A proline sits in a helix of archaeal elongation factor 1-beta, beside a strand of valines and asparagines, and this helix and strand form most of the site that a nanobody is modelled to cover. Every structure and binding outcome here is a computed prediction, and none comes from an experiment.

Target sequence: MGKVAAVYNMVPESPEINPEDIVKAIPSVLPDGVGVNNVVIKPFAFGLKIIEVTCIMDDAAGIIEKLEEALRSIPNVQSVENTMVTLI

Starting nanobody: EVKLVESGGGLVQPGGSLRLSCAASGGSSIVISDGWYRQTPGKQRDLVADILSNGNKNYGDSVKGRFTISRDNTKNTVYLQMNSLKPEDTAVYYCARKELKPNGGEWTTETYWGQGTQVTVSS

A model of the two together, with the target as the first chain:
Amino acid sequence: MGKVAAVYNMVPESPEINPEDIVKAIPSVLPDGVGVNNVVIKPFAFGLKIIEVTCIMDDAAGIIEKLEEALRSIPNVQSVENTMVTLI
Amino acid sequence: EVKLVESGGGLVQPGGSLRLSCAASGGSSIVISDGWYRQTPGKQRDLVADILSNGNKNYGDSVKGRFTISRDNTKNTVYLQMNSLKPEDTAVYYCARKELKPNGGEWTTETYWGQGTQVTVSS
């Protein structure tokens, strides 16, 4: 059973949201066995910033969706999209 | 930079108990977890127990029910209570802290390790 790296894009609800507040919440919502590797805050559109999160986990059924739902549970997050999954 | 100072290791008879402590100082980043790992010669470090920033705890299968991890945030200290010790628990125990740290426009996970403390369970 190998390890998986997964990348998610998180979009805040409005430009008024400080993206660092979302970053600070990430470790507290991760499912068991999932670790955060890095987070990048990038310009996106219309004054919004996008938060790119890379996580490392054991390859297990449903883990990608479970992590996506966990990230979406963070306050002030409009959307979460998985953009990459890589065996490592 | 986080500095971790371990204490509490030693020699104990089977069935005995030990309490390991790990005092953390420094650091200004987002804490992901504090934990204990152990290593025997010729093997990789195995997770013994960790406690996440949200308070959730995880245990290795071989120690469930016998070991308890706890954290005292006022002392910035993590404890591992080891009960019902077995010879198989003999190992070097390492304290570890994972933090999410800013580096320019990127936040990355860094792991800090203690020096390790020997636990020996032998009659």

Numbering runs sequentially along each chain, with no antibody scheme. In the binder's CDR1, I30 rests on target K24, and I32 on target P27 and V36. CDR2 meets target S28, while CDR3 pairs with the strand through backbone hydrogen bonds. Each mutant is made from and compared with the reference, the best design so far, which is initially this nanobody.

## Mutant 1: G105Y

G105Y leaves computed binding about the same. The CDR3 glycine only grazes target V39, V40 and I41, and the mutant cannot be placed reliably enough to show what the ring does. Glycine stays.

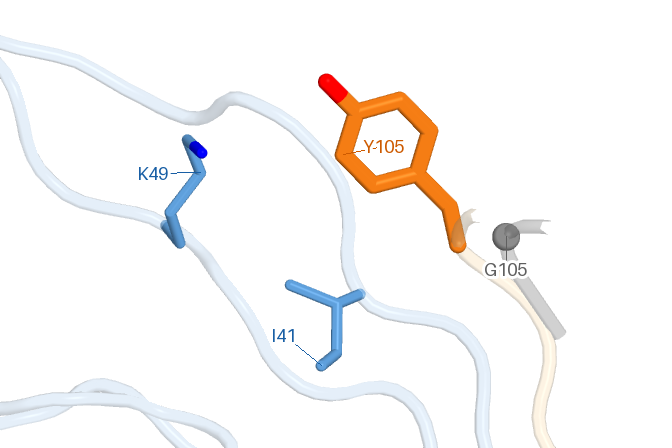
G105Y near target I41 and K49, with the old residue gray, the new one orange and target residues blue. Each close-up shows one of several predicted models, with close polar atoms joined by dashes; a bond that most other predictions lack is treated as absent in the text.

## Mutant 2: I32L

I32L makes no appreciable predicted difference and is not kept. Leucine still touches target P27 but gives up V36, and binder N54 loses its hydrogen bond to the target S28 backbone. Neither contact appears essential.

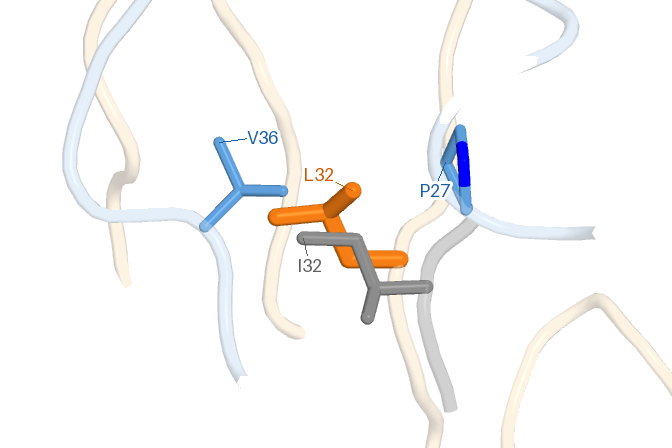
I32L beside target P27 and V36.

## Mutant 3: E106N

With E106N, the modelled interaction holds steady. The CDR3 glutamate hydrogen-bonds to target N38 and lies against V40, whereas the shorter asparagine merely brushes target V39 and V40. The bond from binder N54 to target S28 also goes. The reference stands.

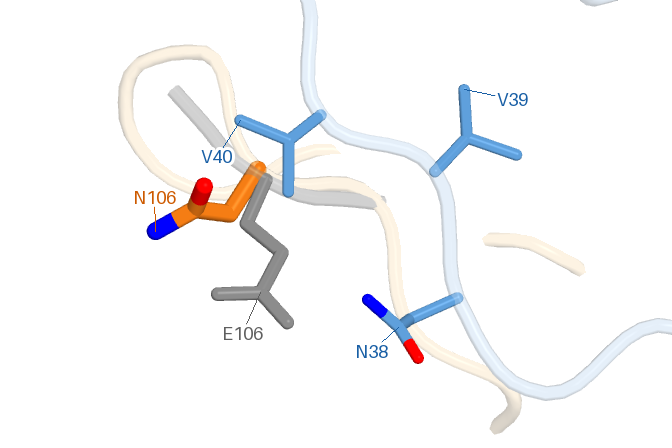
E106N beside target N38, V39 and V40.

## Mutant 4: I32V/L100I

I32V/L100I is a predicted loss. Both original side chains touch target V36, so shortening one and rebranching the other may loosen a shared hydrophobic patch. The mutant has no dependable pose to confirm this.

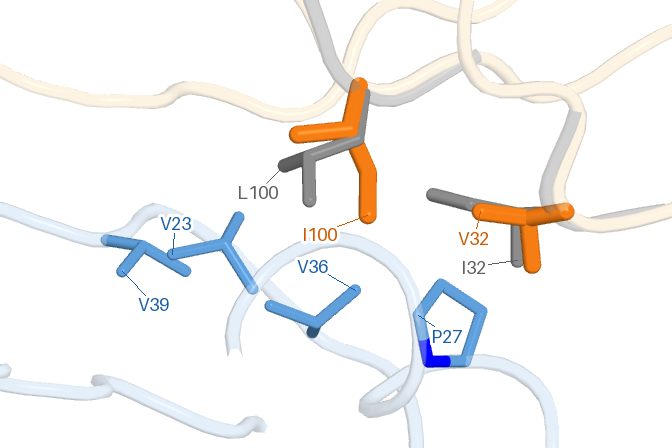
I32V/L100I laid onto the reference pose, with target V23, P27, V36 and V39.

## Mutant 5: I32W

Computed binding goes down with I32W. Isoleucine fits against target P27 and V36, where helix and strand meet. An indole is probably too bulky there, though its placement is uncertain.

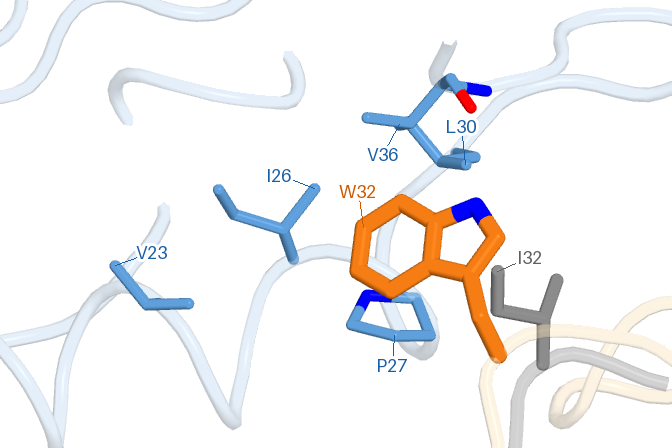
I32W among target V23, I26, P27, L30 and V36.

## Mutant 6: I32W/W107R

I32W/W107R is predicted to weaken binding. Binder W107 covers target E20, V23 and V39, a partly nonpolar surface that may suit arginine poorly. However, the new contacts are unresolved, and I32W is already unfavorable alone.

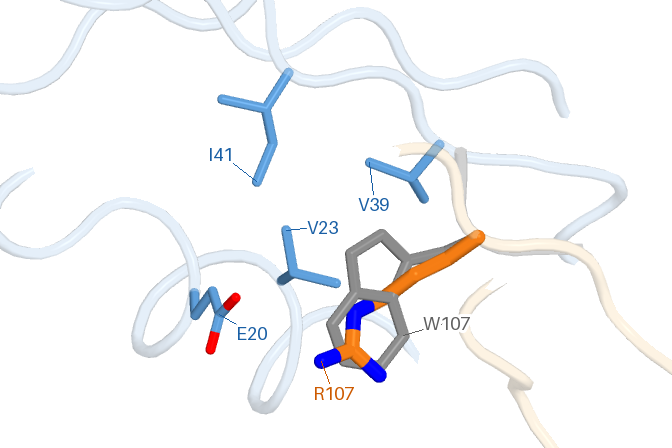
W107R laid onto the reference pose, with target E20, V23, V39 and I41.

## Mutant 7: E106T/T109Y

The modelled interaction gets weaker with E106T/T109Y. Binder E106 contacts target N38 and V40, while T109 sits close to the strand, hydrogen-bonding to the backbone of target V36 and N37. Tyrosine may crowd that approach, but no reliable pose separates the two effects.

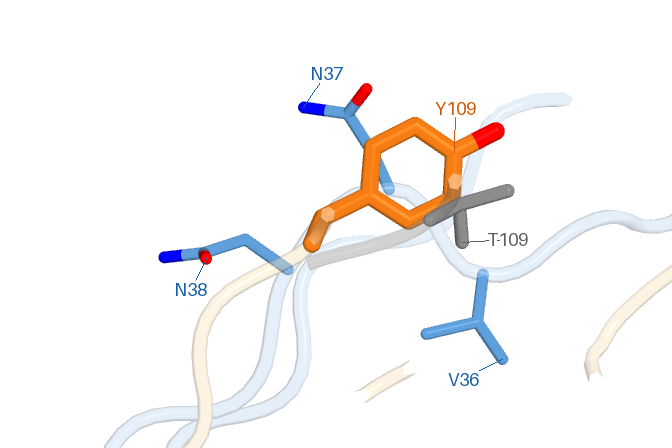
T109Y beside target V36, N37 and N38.

## Mutant 8: I30L/T109V

I30L/T109V brings a predicted loss. Leucine reshapes the side chain resting on target K24, and valine puts a methyl in place of a hydroxyl beside the target strand. With the mutant's geometry uncertain, the contacts do not explain the result.

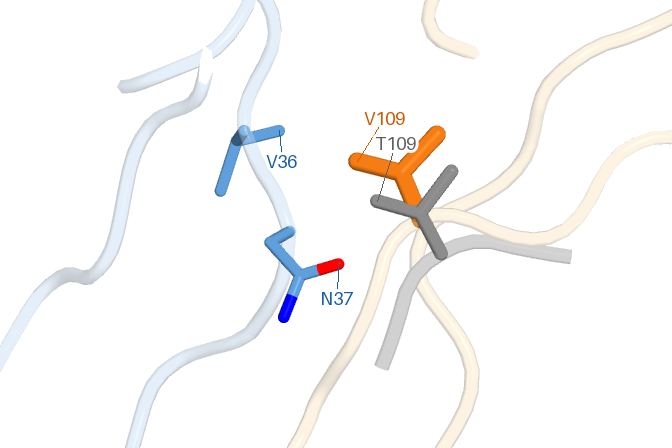
T109V laid onto the reference pose, with target V36 and N37.

## Mutant 9: I30D/I32F

For I30D/I32F, computed binding goes down. Aspartate could in principle pair with target K24, but no trustworthy pose supports that. Losing nonpolar contact with the lysine, or pushing a ring against target P27 and V36, could each be responsible.

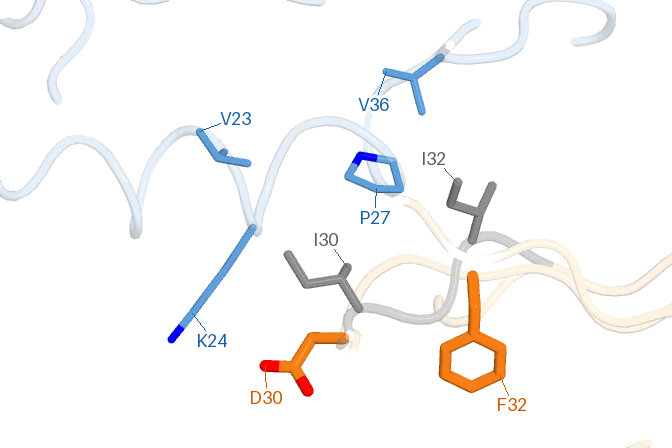
I30D/I32F laid onto the reference pose, with target V23, K24, P27 and V36.

## Mutant 10: E106S/T109H

E106S/T109H weakens the modelled interaction, so the starting design remains the reference. Serine has less reach toward target N38 and V40, and histidine brings a ring next to target N37. Crowding at binder position 109 is again plausible, although the arrangement is unresolved.

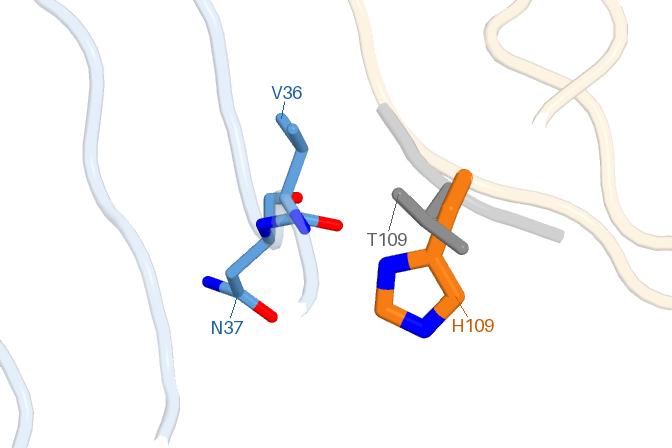
T109H beside target V36 and N37.

## Mutant 11: S53A

S53A gives a large predicted gain and becomes the reference. The CDR2 serine scarcely reaches target P27 and S28, whereas alanine settles against P27. A proline ring offers a hydroxyl no hydrogen-bond partner, so a plain methyl probably suits it better. The gain comes even though binder N54 loses its bond to the target S28 backbone and binder T109 stops packing against target N37.

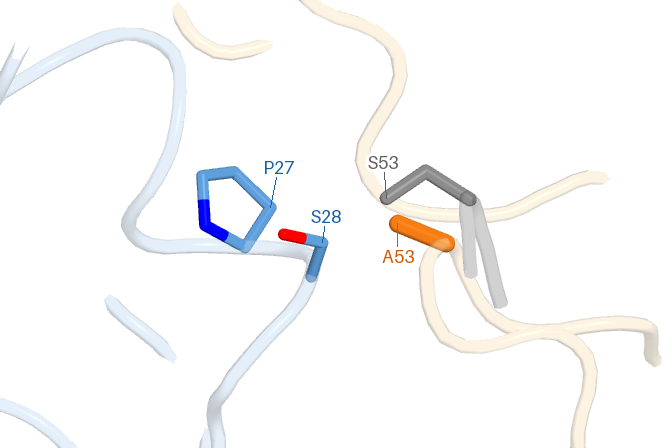
S53A beside target P27 and S28.

## Mutant 12: N54H/T108L

Computed binding drops sharply with N54H/T108L. In the new reference, binder N54 lies on target S28 and hydrogen-bonds to the target L30 backbone, while binder T108 only skims the strand. That makes histidine the likelier cause, but it is not isolated and the mutant's pose is unclear.

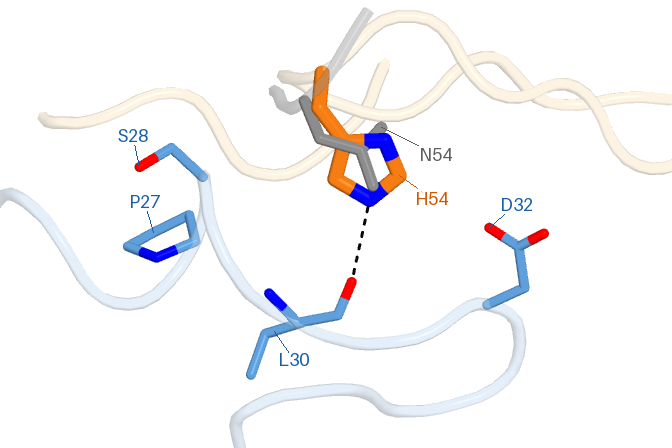
N54H near target P27, S28, L30 and D32.

## Mutant 13: I32L/E106T

I32L/E106T leaves predicted binding essentially level and is not adopted. Leucine again keeps target P27 and loses V36, and threonine touches target V40 as glutamate does. A charge at binder position 106 seems dispensable.

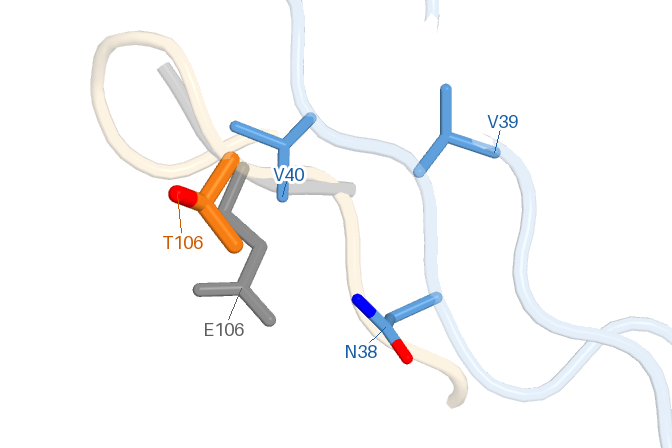
E106T beside target N38, V39 and V40.

## Mutant 14: L52N/N56D

L52N/N56D is a large predicted loss. Binder N56 hydrogen-bonds to target D32, so aspartate would remove the donor and bring like charges together. Binder L52 has no persistent target contact but might support CDR2. Both explanations are inferences, as the mutant finds no convincing placement.

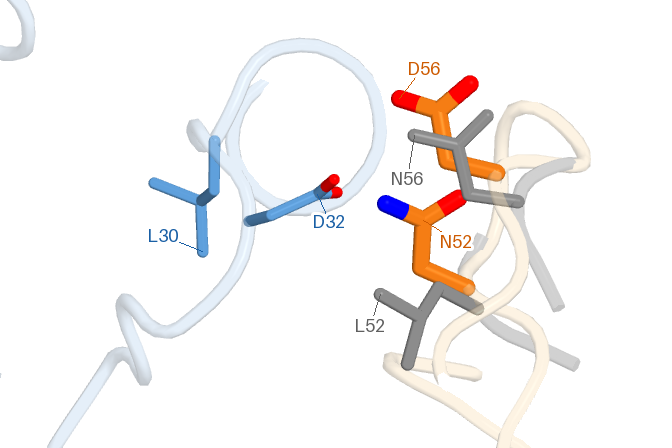
L52N/N56D with target L30 and D32.

## Mutant 15: N54Q

N54Q is predicted to weaken binding. Glutamine keeps both the contact with target S28 and the hydrogen bond to the target L30 backbone, so the contacts do not account for the loss. Its extra methylene may be awkward to accommodate.

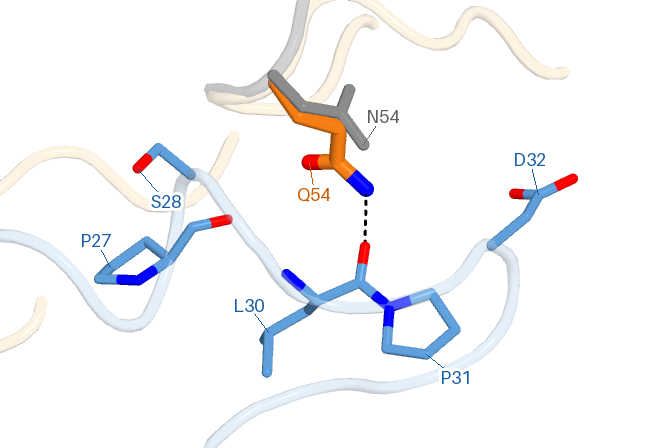
N54Q near target P27, S28, L30, P31 and D32.

## Mutant 16: I32R/T108Q

With I32R/T108Q, the modelled interaction gets much weaker. Arginine brings a long, charged side chain to the nonpolar patch at target P27 and V36, a likely mismatch. The new contacts are unknown, and glutamine near target N37 and N38 may contribute too.

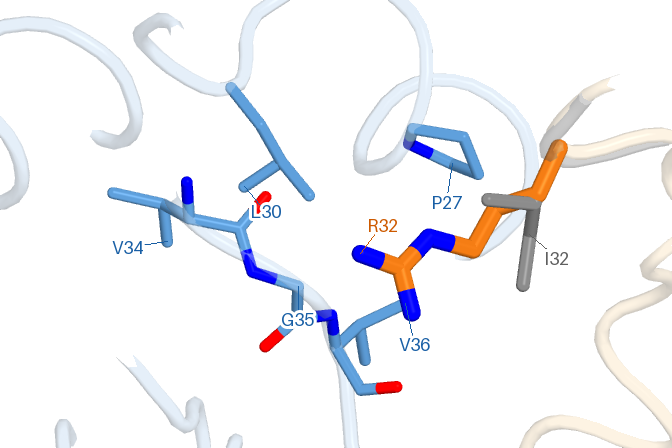
I32R laid onto the reference pose, with target P27, L30, V34, G35 and V36.

## Mutant 17: N54F

Computed binding goes down steeply with N54F. Phenylalanine's side chain cannot hydrogen-bond to the target L30 backbone and needs more room beside target S28. No reliable pose emerges, but together with N54Q this suggests that both size and polarity matter here.

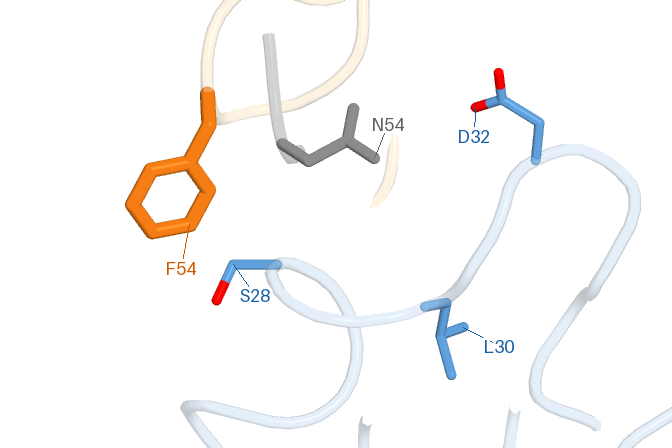
N54F laid onto the reference pose, with target S28, L30 and D32.

## Mutant 18: W107Y/T109A

W107Y/T109A is predicted to strengthen binding greatly, and both replacements join S53A in the reference. Tyrosine gives up target E20 but still covers V23 and V39 and keeps the backbone bond to V39. Alanine loses the hydrogen bond to target V36, retains the backbone pairing with target N37 and now nestles against that residue.

Nearby, binder L100 gains contact with target V39, binder E106 leans on target N38, and binder T108 hydrogen-bonds to that same asparagine. Smaller side chains may let CDR3 lie more snugly along the strand, though neither replacement can be credited alone.

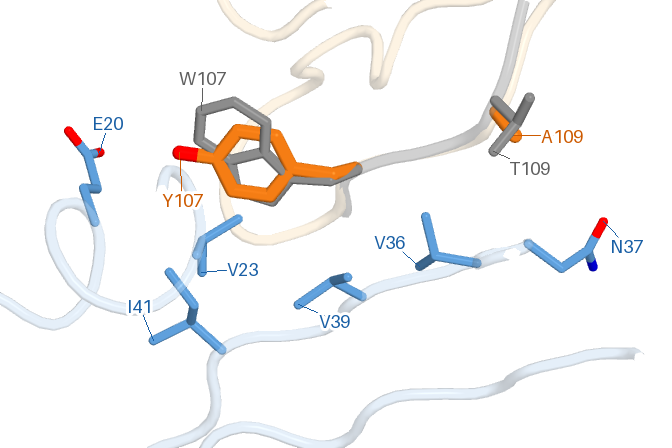
W107Y/T109A with target E20, V23, V36, N37, V39 and I41.

## Mutant 19: I32T/G105S

I32T/G105S produces no clear change in computed binding and is not carried forward. Threonine keeps target P27 but loses V36. Serine preserves glycine's backbone bond to target I41 and adds packing there. Binder N54 gains a hydrogen bond to target D32, and binder N56 packs against it, while the links from binder L100 to target V39 and binder T108 to target N38 disappear. These shifts may offset one another.

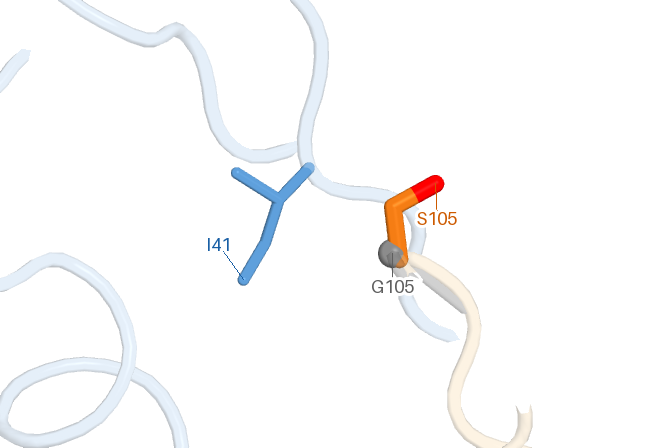
G105S beside target I41.

## The resulting design

The best design overall is S53A/W107Y/T109A, a large predicted gain over the start, with an interface modelled at moderate confidence.

Final sequence: EVKLVESGGGLVQPGGSLRLSCAASGGSSIVISDGWYRQTPGKQRDLVADILANGNKNYGDSVKGRFTISRDNTKNTVYLQMNSLKPEDTAVYYCARKELKPNGGEYTAETYWGQGTQVTVSS

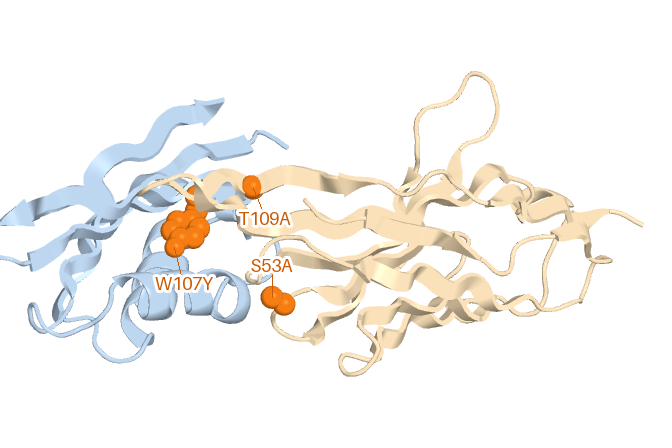
The final complex, with the target pale blue, the binder pale orange and the side chains of S53A/W107Y/T109A as orange spheres.

## What this target wants

Around target P27, the predictions favor compact, mostly nonpolar binder side chains: alanine at 53, supported by I30, I32 and L100. Position 32 tolerates leucine, and threonine alongside G105S, but every mutant with an aromatic residue or arginine there loses computed binding.

At the target loop containing L30 and D32, they favor asparagines at binder positions 54 and 56 as hydrogen-bond partners. Longer or aromatic side chains at 54 are disfavored, and probably a negative charge at 56.

Along the target strand, they favor backbone pairing of binder positions 105, 107 and 109 with target I41, V39 and N37, respectively. The side chains at 105 and 106 have some latitude. The preferred combination is tyrosine at 107, over target V23 and V39, with a small alanine at 109. Valine, histidine and tyrosine at 109, each tried only with a second replacement, accompany predicted losses and are best avoided.